Interviewer: The target is the C-terminal part of a transcriptional regulatory protein from Eubacteriales: MAILRRVYSPPRQAQLPVFRLGKRVIDLEGSLVRHESAEYPLTAKEHALLLKLYENRNRIVTSDALCQAAWNDDYYGYENTLMVHIRRIREKIEDDPSSPEYLLTVRGLGYKLIVRE

The starting antibody Fv, with its heavy chain (HC) and light chain (LC) each numbered sequentially, is: VH: EVQLQESGPSLVKPSQTLSLTCSVTGDPKTDDFWSWIRKFPGNKLEYMGYIKDDGDTRYHPSLKSRISITRDTSKNQYYLQLNSVTTEDTATYYCASDAQGVWGAGTTVTVSS VL: DIVLTQSPATLSVTPGDSVSLSCRASQSVEDYLHWYQQKSHESPRLLIKYATTRMSGIPSRFSGSGSGTDFTLSINSVETEDFGMYFCQQLDSFPYTFGGGTKLEIK

This is the structural model for those sequences.
């Protein structure tokens, strides 16, 4: 039986995702993280990073690709700033940001967002 | 819970290399970066650069040709080298954990003939 | 480089006064701004991270506000142990620059 493969071509950001990481809801439509009764807003750069990671969930996204997503074409000099923003995102989505469960560092390559079905 | 302590010479002659050590004790976290910051006379602070746990470094553009930050993970030590110093490099030098927001006590270095 | 301008340079107050310290960035840093206190002969102490989040162990009389380019550190009812230097630092874009500081001193 042949597997049908459709060409993926939807406009970027035509519909923004809402998804779960454990007990947290990551609402990219509203640009916030919900956990229990609290809401944690995402900055514009955090939103762009999470969107890029979610679009490529469960796969490695290179640091260069993440920097391009968050800082657009004005990429120069932001690679190390990425680490500060990833840490801030972990503070919003992880139970222990220093021992992440969902937003993982892939040493020498980039980062990976683990989204479980 | 992490503690940082800078050590090294307090007096360095112009044109020489300044070498400092940051010793880390307590509970250092993974996925951190370890910074060197200096405070000039007159209370001006300058972020000099950092080294990540994976060895990757970033340096202030004004220091790029003179600075080296390295580490020895087996000793939990981080090192600053600043080449070709002048009297304008006289400052108090700090190391810090970025993720924990903890600074060492600082070490004052005077560059003088 | 992003320039952080702190004002006033010196603030002379009596214990019990409430004060506000200003930090202005030359371009938006979102809320990636920290406040530090440095007393004489001590290392800098992180008071407020990300513009508004008070660090554990910091008295509730300290609070931070602002976003984008204009930031304020407020100290309600200054105590004698609060005198010293206060610095802001941005962490949006490398190099992670500092403000010139505000000296809080006894009147």
């Amino acid at each position: 039986m042949a597997i049908l493969r459709r060409v993926y071509s939807p406009p970027r950001q035509a519909q923004l995702p809402v998804f779960r990481l454990g007990k947290r809801v990551i609402d990219l439509e509203g640009s916030l993280v919900r956990h229990e009764s609290a809401e944690y807003p995402l900055t514009a750069k955090e939103h762009a990073l999470l969107l890029k990671l979610y679009e490529n969930r469960n796969r490695i996204v290179t640091s260069d690709a993440l920097c391009q997503a968050a800082w657009n074409d004005d990429y120069y000099g932001y690679e190390n700033t990425l680490m500060v923003h990833i840490r801030r995102i972990r503070e919003k989505i992880e139970d222990d940001p220093s021992s992440p469960e969902y937003l993982l560092t892939v040493r020498g390559l980039g980062y990976k967002l683990i989204v479980r079905e | 819970e992490v503690q940082l302590q800078e050590s090294g010479p307090s007096l360095v002659k112009p044109s020489q290399t300044l070498s400092l050590t940051c010793s880390v004790t307590g509970d250092p976290k993974t996925d951190d970066f370890w910074s060197w910051i200096r405070k000039f006379p007159g209370n001006k602070l300058e972020y000099m650069g950092y080294i990540k746990d994976d060895g990757d470094t970033r340096y202030h553009p004004s220091l790029k040709s003179r600075i080296s930050i390295t580490r020895d993970t087996s000793k939990n030590q981080y090192y600053l080298q600043l080449n070709s110093v002048t009297t304008e490099d006289t400052a108090t030098y700090y190391c810090a954990s970025d993720a924990q927001g903890v600074w060492g006590a600082g070490t004052t270095v005077t560059v003088s003939s | 480089d992003i320039v952080l301008t702190q004002s006033p340079a010196t603030l002379s107050v009596t214990p019990g006064d409430s004060v506000s310290l200003s930090c202005r960035a030359s371009q938006s840093v979102e809320d990636y701004l920290h406040w530090y206190q440095q007393k004489s002969h001590e290392s800098p102490r992180l008071l407020i991270k990300y513009a508004t989040t008070r660090m554990s162990g910091i008295p509730s009389r300290f609070s931070g506000s602002g976003s984008g380019t204009d930031f304020t550190l407020s100290i309600n009812s200054v105590e004698t142990e609060d005198f010293g230097m206060y610095f802001c630092q941005q962490l949006d874009s490398f190099p992670y620059t500092f403000g010139g500081g505000t000296k809080l001193e006894i009147k």

Designer: All the structures and binding effects here come from computation rather than measurement.

Interviewer: What does LC Y96F do in the first trial?

Designer: Computed binding is about unchanged, so the starting design remains the parent, the best design so far. Phenylalanine still rests against target Val84 but lacks the hydroxyl that hydrogen bonds to the backbone of target Asn80. That bond seems dispensable in this setting.

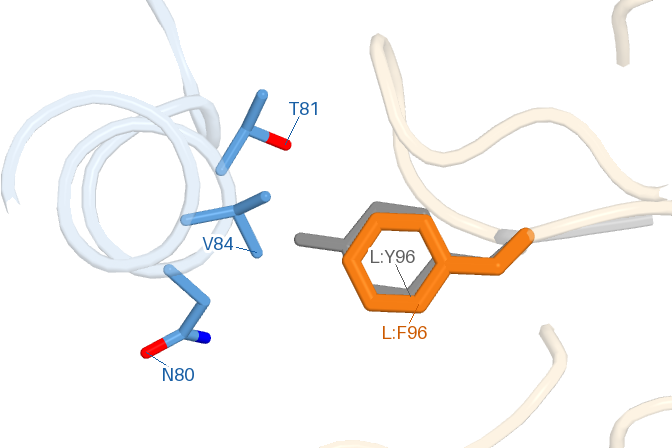
LC Y96F is shown near target Asn80, Thr81 and Val84, with the old side chain gray, the new one orange and target residues blue. Throughout, dashed lines are the polar contacts of just the one model drawn; a bond that most other predictions lack is treated as absent in the text.

Interviewer: And HC A99L, in CDR-H3?

Designer: It is expected to enhance affinity, and it becomes the parent. Both side chains lie against target Arg87. Elsewhere, LC Asp92 gains packing with target Lys45 and His85, while LC Lys49 loses its salt bridge to target Glu91. These mixed changes leave the cause unclear.

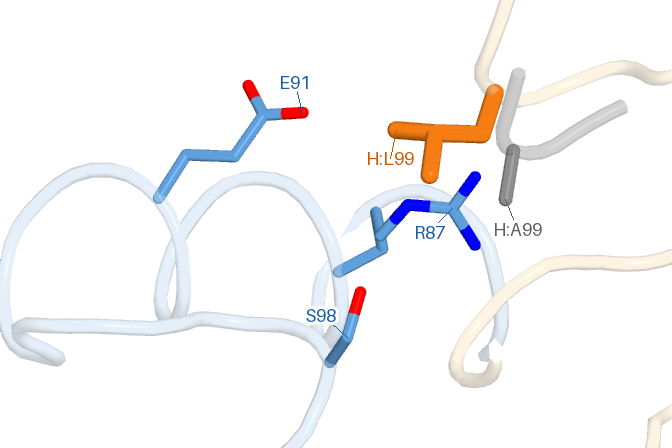
HC A99L is shown with target Arg87, Glu91 and Ser98.

Interviewer: What about HC K29R, in CDR-H1?

Designer: Computed binding goes down sharply. The lysine only grazes target Ser98, and arginine keeps its positive charge, yet the variant cannot be placed reliably on the target. So faint a contact does not explain so large a drop.

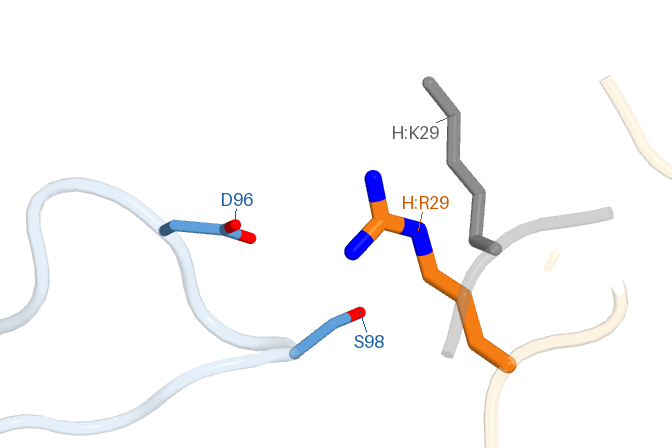
HC K29R is shown near target Asp96 and Ser98.

Interviewer: How does HC D53Y fare, in CDR-H2?

Designer: It is expected to reduce affinity greatly. The aspartate has no lasting contact with the target, and the tyrosine variant has no dependable bound structure. A bulky ring in place of a small acid might disturb the loop, but that is conjecture.

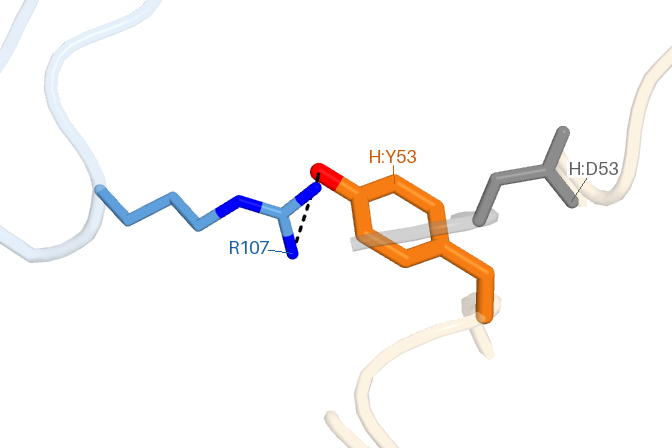
HC D53Y is shown with target Arg107.

Interviewer: What happens with LC Y32S, in CDR-L1?

Designer: Computed binding goes down a long way. The tyrosine hydrogen bonds to target Glu46 and nestles against that residue, Val84, His85 and Arg88. Serine merely brushes target Arg88, and the antibody shifts. It keeps a hydroxyl, but presumably lacks the reach and broad surface that the ring supplies.

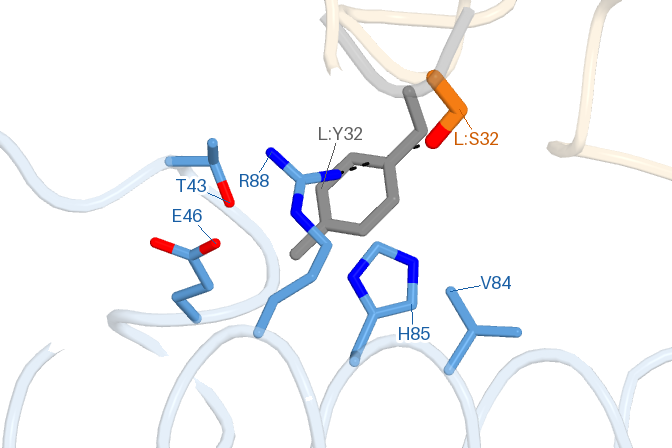
LC Y32S is shown among target Glu46, Val84, His85 and Arg88.

Interviewer: And HC Y59E together with LC Y50S?

Designer: The pair is expected to reduce affinity severely, and no trustworthy complex emerges. LC Tyr50, in CDR-L2, leans on target Arg88, whereas HC Tyr59, in CDR-H2, makes no consistent contact. That casts suspicion on the LC substitution, but this trial cannot separate the two.

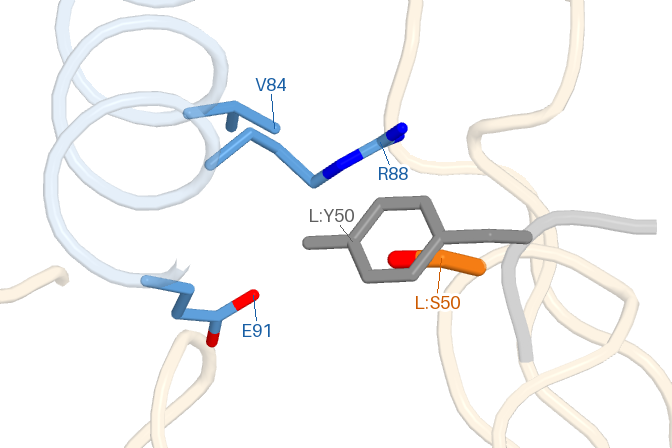
LC Y50S is shown with target Val84, Arg88 and Glu91.

Interviewer: What does LC Y96F do now that the parent carries HC Leu99?

Designer: This time computed binding goes down. Again the ring stays against target Val84 and the bond to the target Asn80 backbone disappears, but now the antibody also moves, and HC Tyr50 loses touch with target Met83. The cost of a substitution apparently depends on its background.

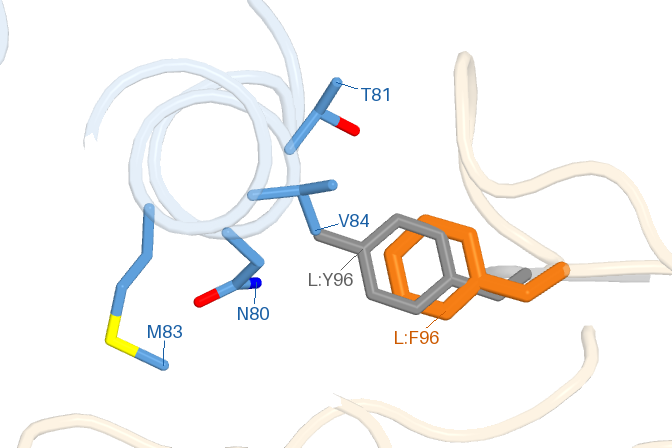
LC Y96F is shown beside target Asn80, Thr81, Met83 and Val84.

Interviewer: What about HC Y50L, in CDR-H2?

Designer: Computed binding goes up, so the parent now carries HC Leu50 and Leu99. Leucine keeps the tyrosine's contact with target Met83, and HC Arg58 now meets that methionine too. A smaller aliphatic side chain may fit the flexible, nonpolar methionine well while leaving room for a neighbor.

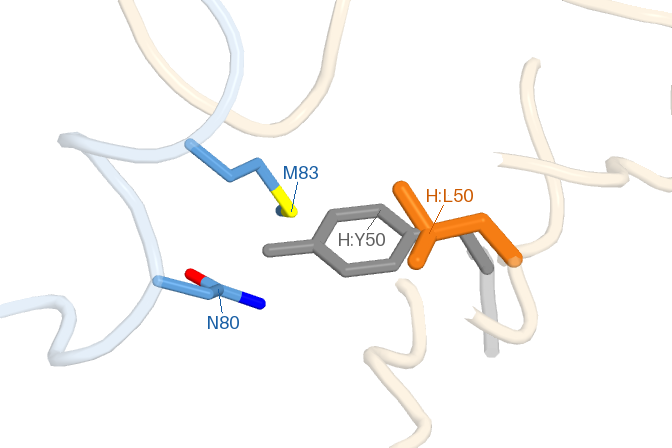
HC Y50L is shown with target Asn80 and Met83.

Interviewer: How does LC Y96H, in CDR-L3, compare with that parent?

Designer: It is expected to reduce affinity. Tyrosine sits against target Val84, while histidine only skims target Thr81 and Val84. A smaller, more polar ring probably covers the valine less well. HC Arg58 also loses its contact with target Met83.

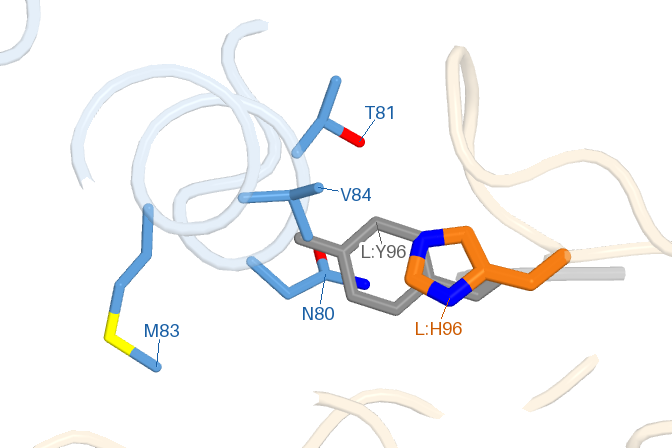
LC Y96H is shown near target Asn80, Thr81, Met83 and Val84.

Interviewer: And LC E30I, in CDR-L1?

Designer: Computed binding goes down steeply, leaving no reliable placement. The glutamate hydrogen bonds to target Thr43 and to the backbone of target Ala44 and Lys45, at the start of a helix. Exposed backbone amides at such sites generally suit a carboxylate, and isoleucine's side chain cannot accept those bonds.

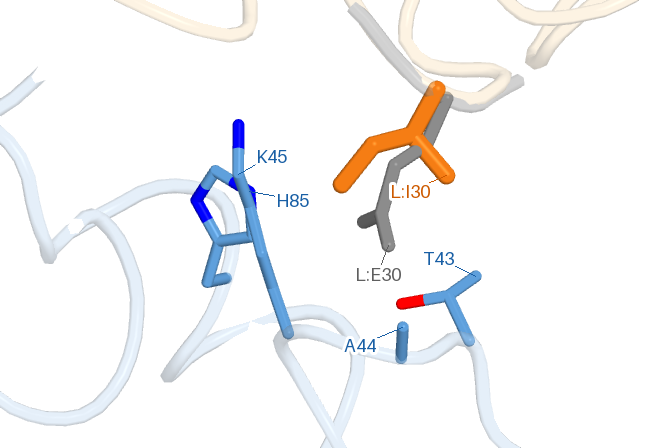
LC E30I is laid onto the parent's pose near target Thr43, Ala44, Lys45 and His85.

Interviewer: What comes of HC L99M?

Designer: Predicted affinity holds about level, and the parent stays. Methionine keeps the contact with target Arg87 and also reaches target Val84, while HC Asp31 gains a salt bridge to that arginine. However, LC F94's packing against target Asn80 is lost. Added contacts need not add up to a net gain.

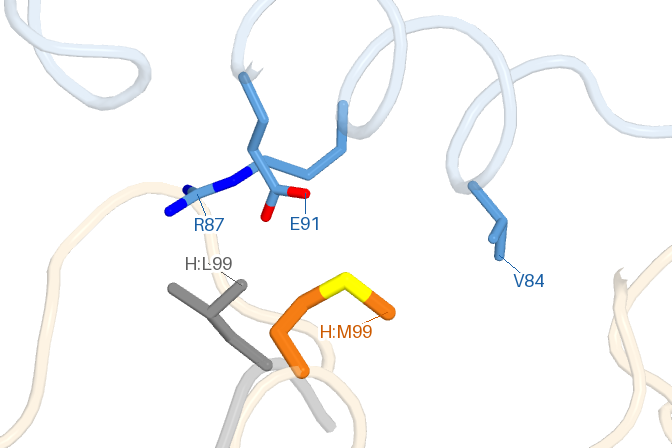
HC L99M is shown with target Val84, Arg87 and Glu91.

Interviewer: What about LC Y50E?

Designer: This is expected to reduce affinity markedly. The tyrosine lies against target Arg88, and although glutamate could in principle pair with an arginine, no credible complex results. The site may prefer an aromatic face, and nearby target Glu91 could repel another acid. The earlier pair containing LC Y50S also fits a need for the ring.

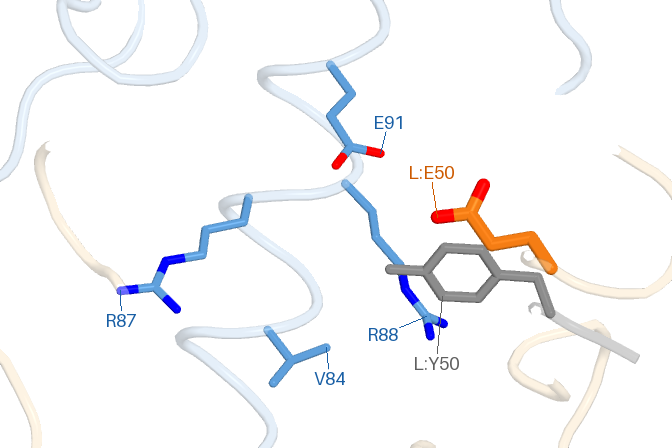
LC Y50E is shown among target Val84, Arg87, Arg88 and Glu91.

Interviewer: And LC Y96T?

Designer: With threonine, computed binding goes down. The tyrosine's packing against target Val84 vanishes, and no stable contact replaces it. Threonine is probably too short. Together with histidine and phenylalanine, it suggests that a large ring matters here, with the hydroxyl helping in some backgrounds.

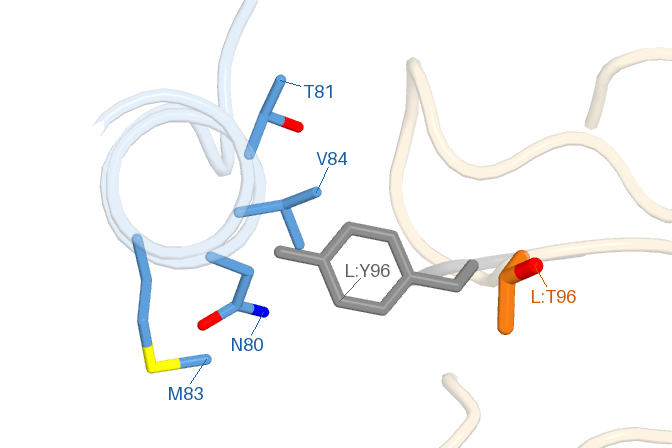
LC Y96T is shown near target Asn80, Thr81, Met83 and Val84.

Interviewer: What happens when HC K29R comes with HC L99A?

Designer: Together they are expected to enhance affinity, and both pass into the parent. HC Arg29 trades the lysine's faint touch on target Ser98 for a salt bridge with target Glu91, despite approaching the positive target Arg87. The restored HC Ala99 still contacts that arginine, and HC Thr30 gains a bond to the target Ser98 backbone.

HC K29R alone fares very badly in the earlier parent. Alanine may make room for it, but HC position 50 also differs between those trials, so neither substitution can take sole credit.

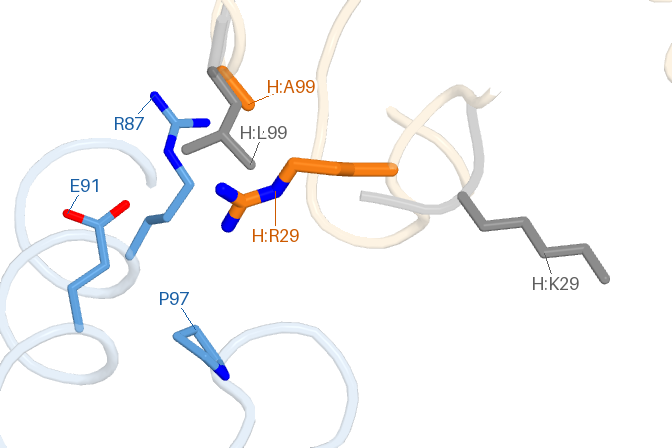
HC K29R and HC L99A are shown with target Arg87, Glu91 and Pro97.

Interviewer: How does HC R29H do?

Designer: Computed binding hardly moves, so the parent keeps arginine. Histidine settles against target Ser98, giving up both the salt bridge to target Glu91 and the like-charge approach to target Arg87. Those changes may offset each other, and a new salt bridge from HC Lys64 to target Glu79 may also compensate.

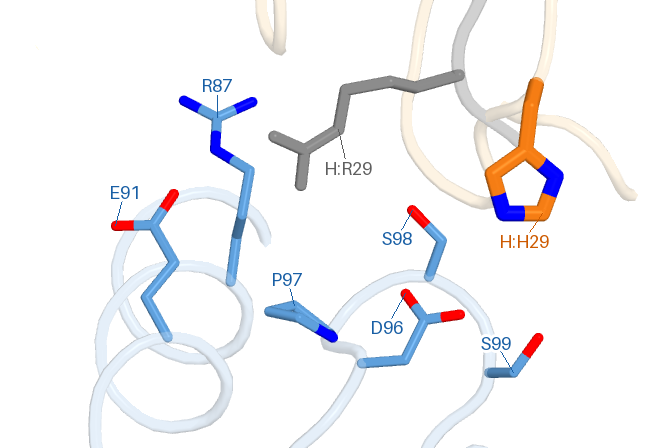
HC R29H is shown near target Arg87, Glu91, Pro97 and Ser98.

Interviewer: And HC R29F combined with LC E30I?

Designer: The combination is expected to reduce affinity drastically, and its bound arrangement is uncertain. It removes the side chains that bond to target Glu91 and to target Thr43, Ala44 and Lys45. LC E30I alone causes a large predicted loss in an earlier parent and may suffice here, so the phenylalanine's effect is unknown.

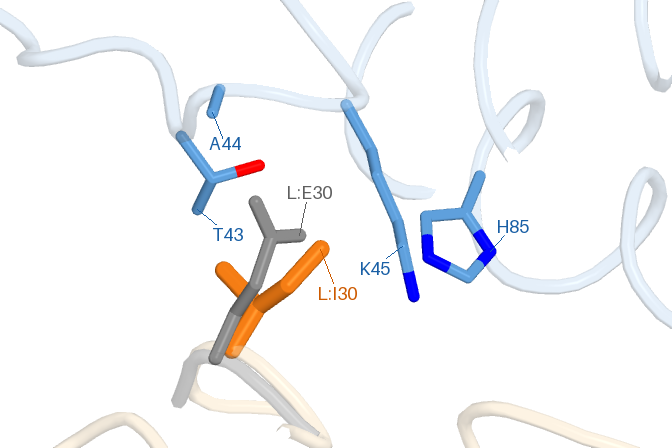
LC E30I is overlaid on the parent's pose beside target Thr43, Ala44, Lys45 and His85.

Interviewer: What does LC D92H do, in CDR-L3?

Designer: Computed binding goes down heavily, with no convincing bound structure. The aspartate forms a salt bridge with target Lys45 and a hydrogen bond with target His85. Histidine is bulkier and mostly neutral, so it probably cannot serve both partners.

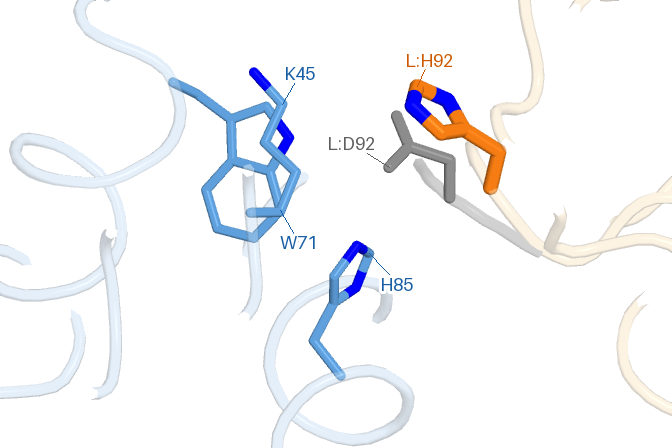
LC D92H is shown with target Lys45, Trp71 and His85.

Interviewer: Which design comes out best overall?

Designer: The parent formed by HC K29R and HC L99A, whose computed binding is far above the start's. Because HC position 99 returns to alanine, it differs from the start only by HC K29R and HC Y50L.

Its sequence is: VH: EVQLQESGPSLVKPSQTLSLTCSVTGDPRTDDFWSWIRKFPGNKLEYMGLIKDDGDTRYHPSLKSRISITRDTSKNQYYLQLNSVTTEDTATYYCASDAQGVWGAGTTVTVSS VL: DIVLTQSPATLSVTPGDSVSLSCRASQSVEDYLHWYQQKSHESPRLLIKYATTRMSGIPSRFSGSGSGTDFTLSINSVETEDFGMYFCQQLDSFPYTFGGGTKLEIK

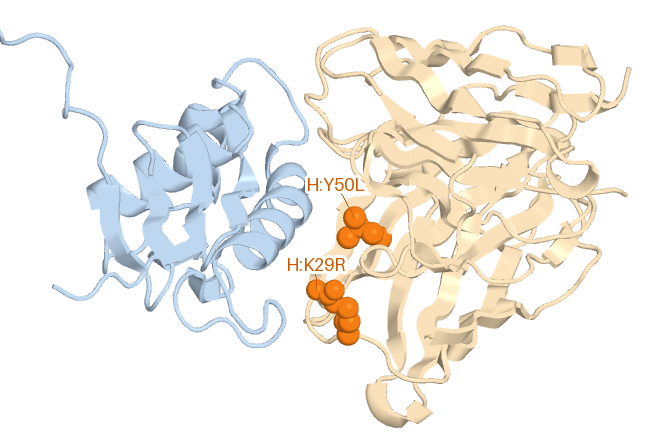
The final complex is shown with the target pale blue, the binder pale orange and the side chains that differ from the start as orange spheres.

Interviewer: What does this target want from a binder?

Designer: The predictions favor aromatic rings against the target helix bearing Val84, His85 and Arg88, supplied by LC Tyr32, Tyr50 and Tyr96. They also favor well-placed acids: LC Glu30 at target Thr43 to Lys45, and LC Asp92 at target Lys45 and His85. LC Asp31, HC Asp54 and HC Asp98 pair with target Arg88, Arg107 and Arg87 respectively, though no trial tests them.

Leucine is favored over tyrosine at HC position 50, beside target Met83. HC position 99 accepts several nonpolar side chains against target Arg87, and HC position 29 accepts arginine or histidine when HC Ala99 and Leu50 are present.

The predictions argue against shrinking those LC rings, removing the acids at LC positions 30 and 92, or placing tyrosine at HC position 53. They also caution against assuming that a substitution behaves alike in every parent.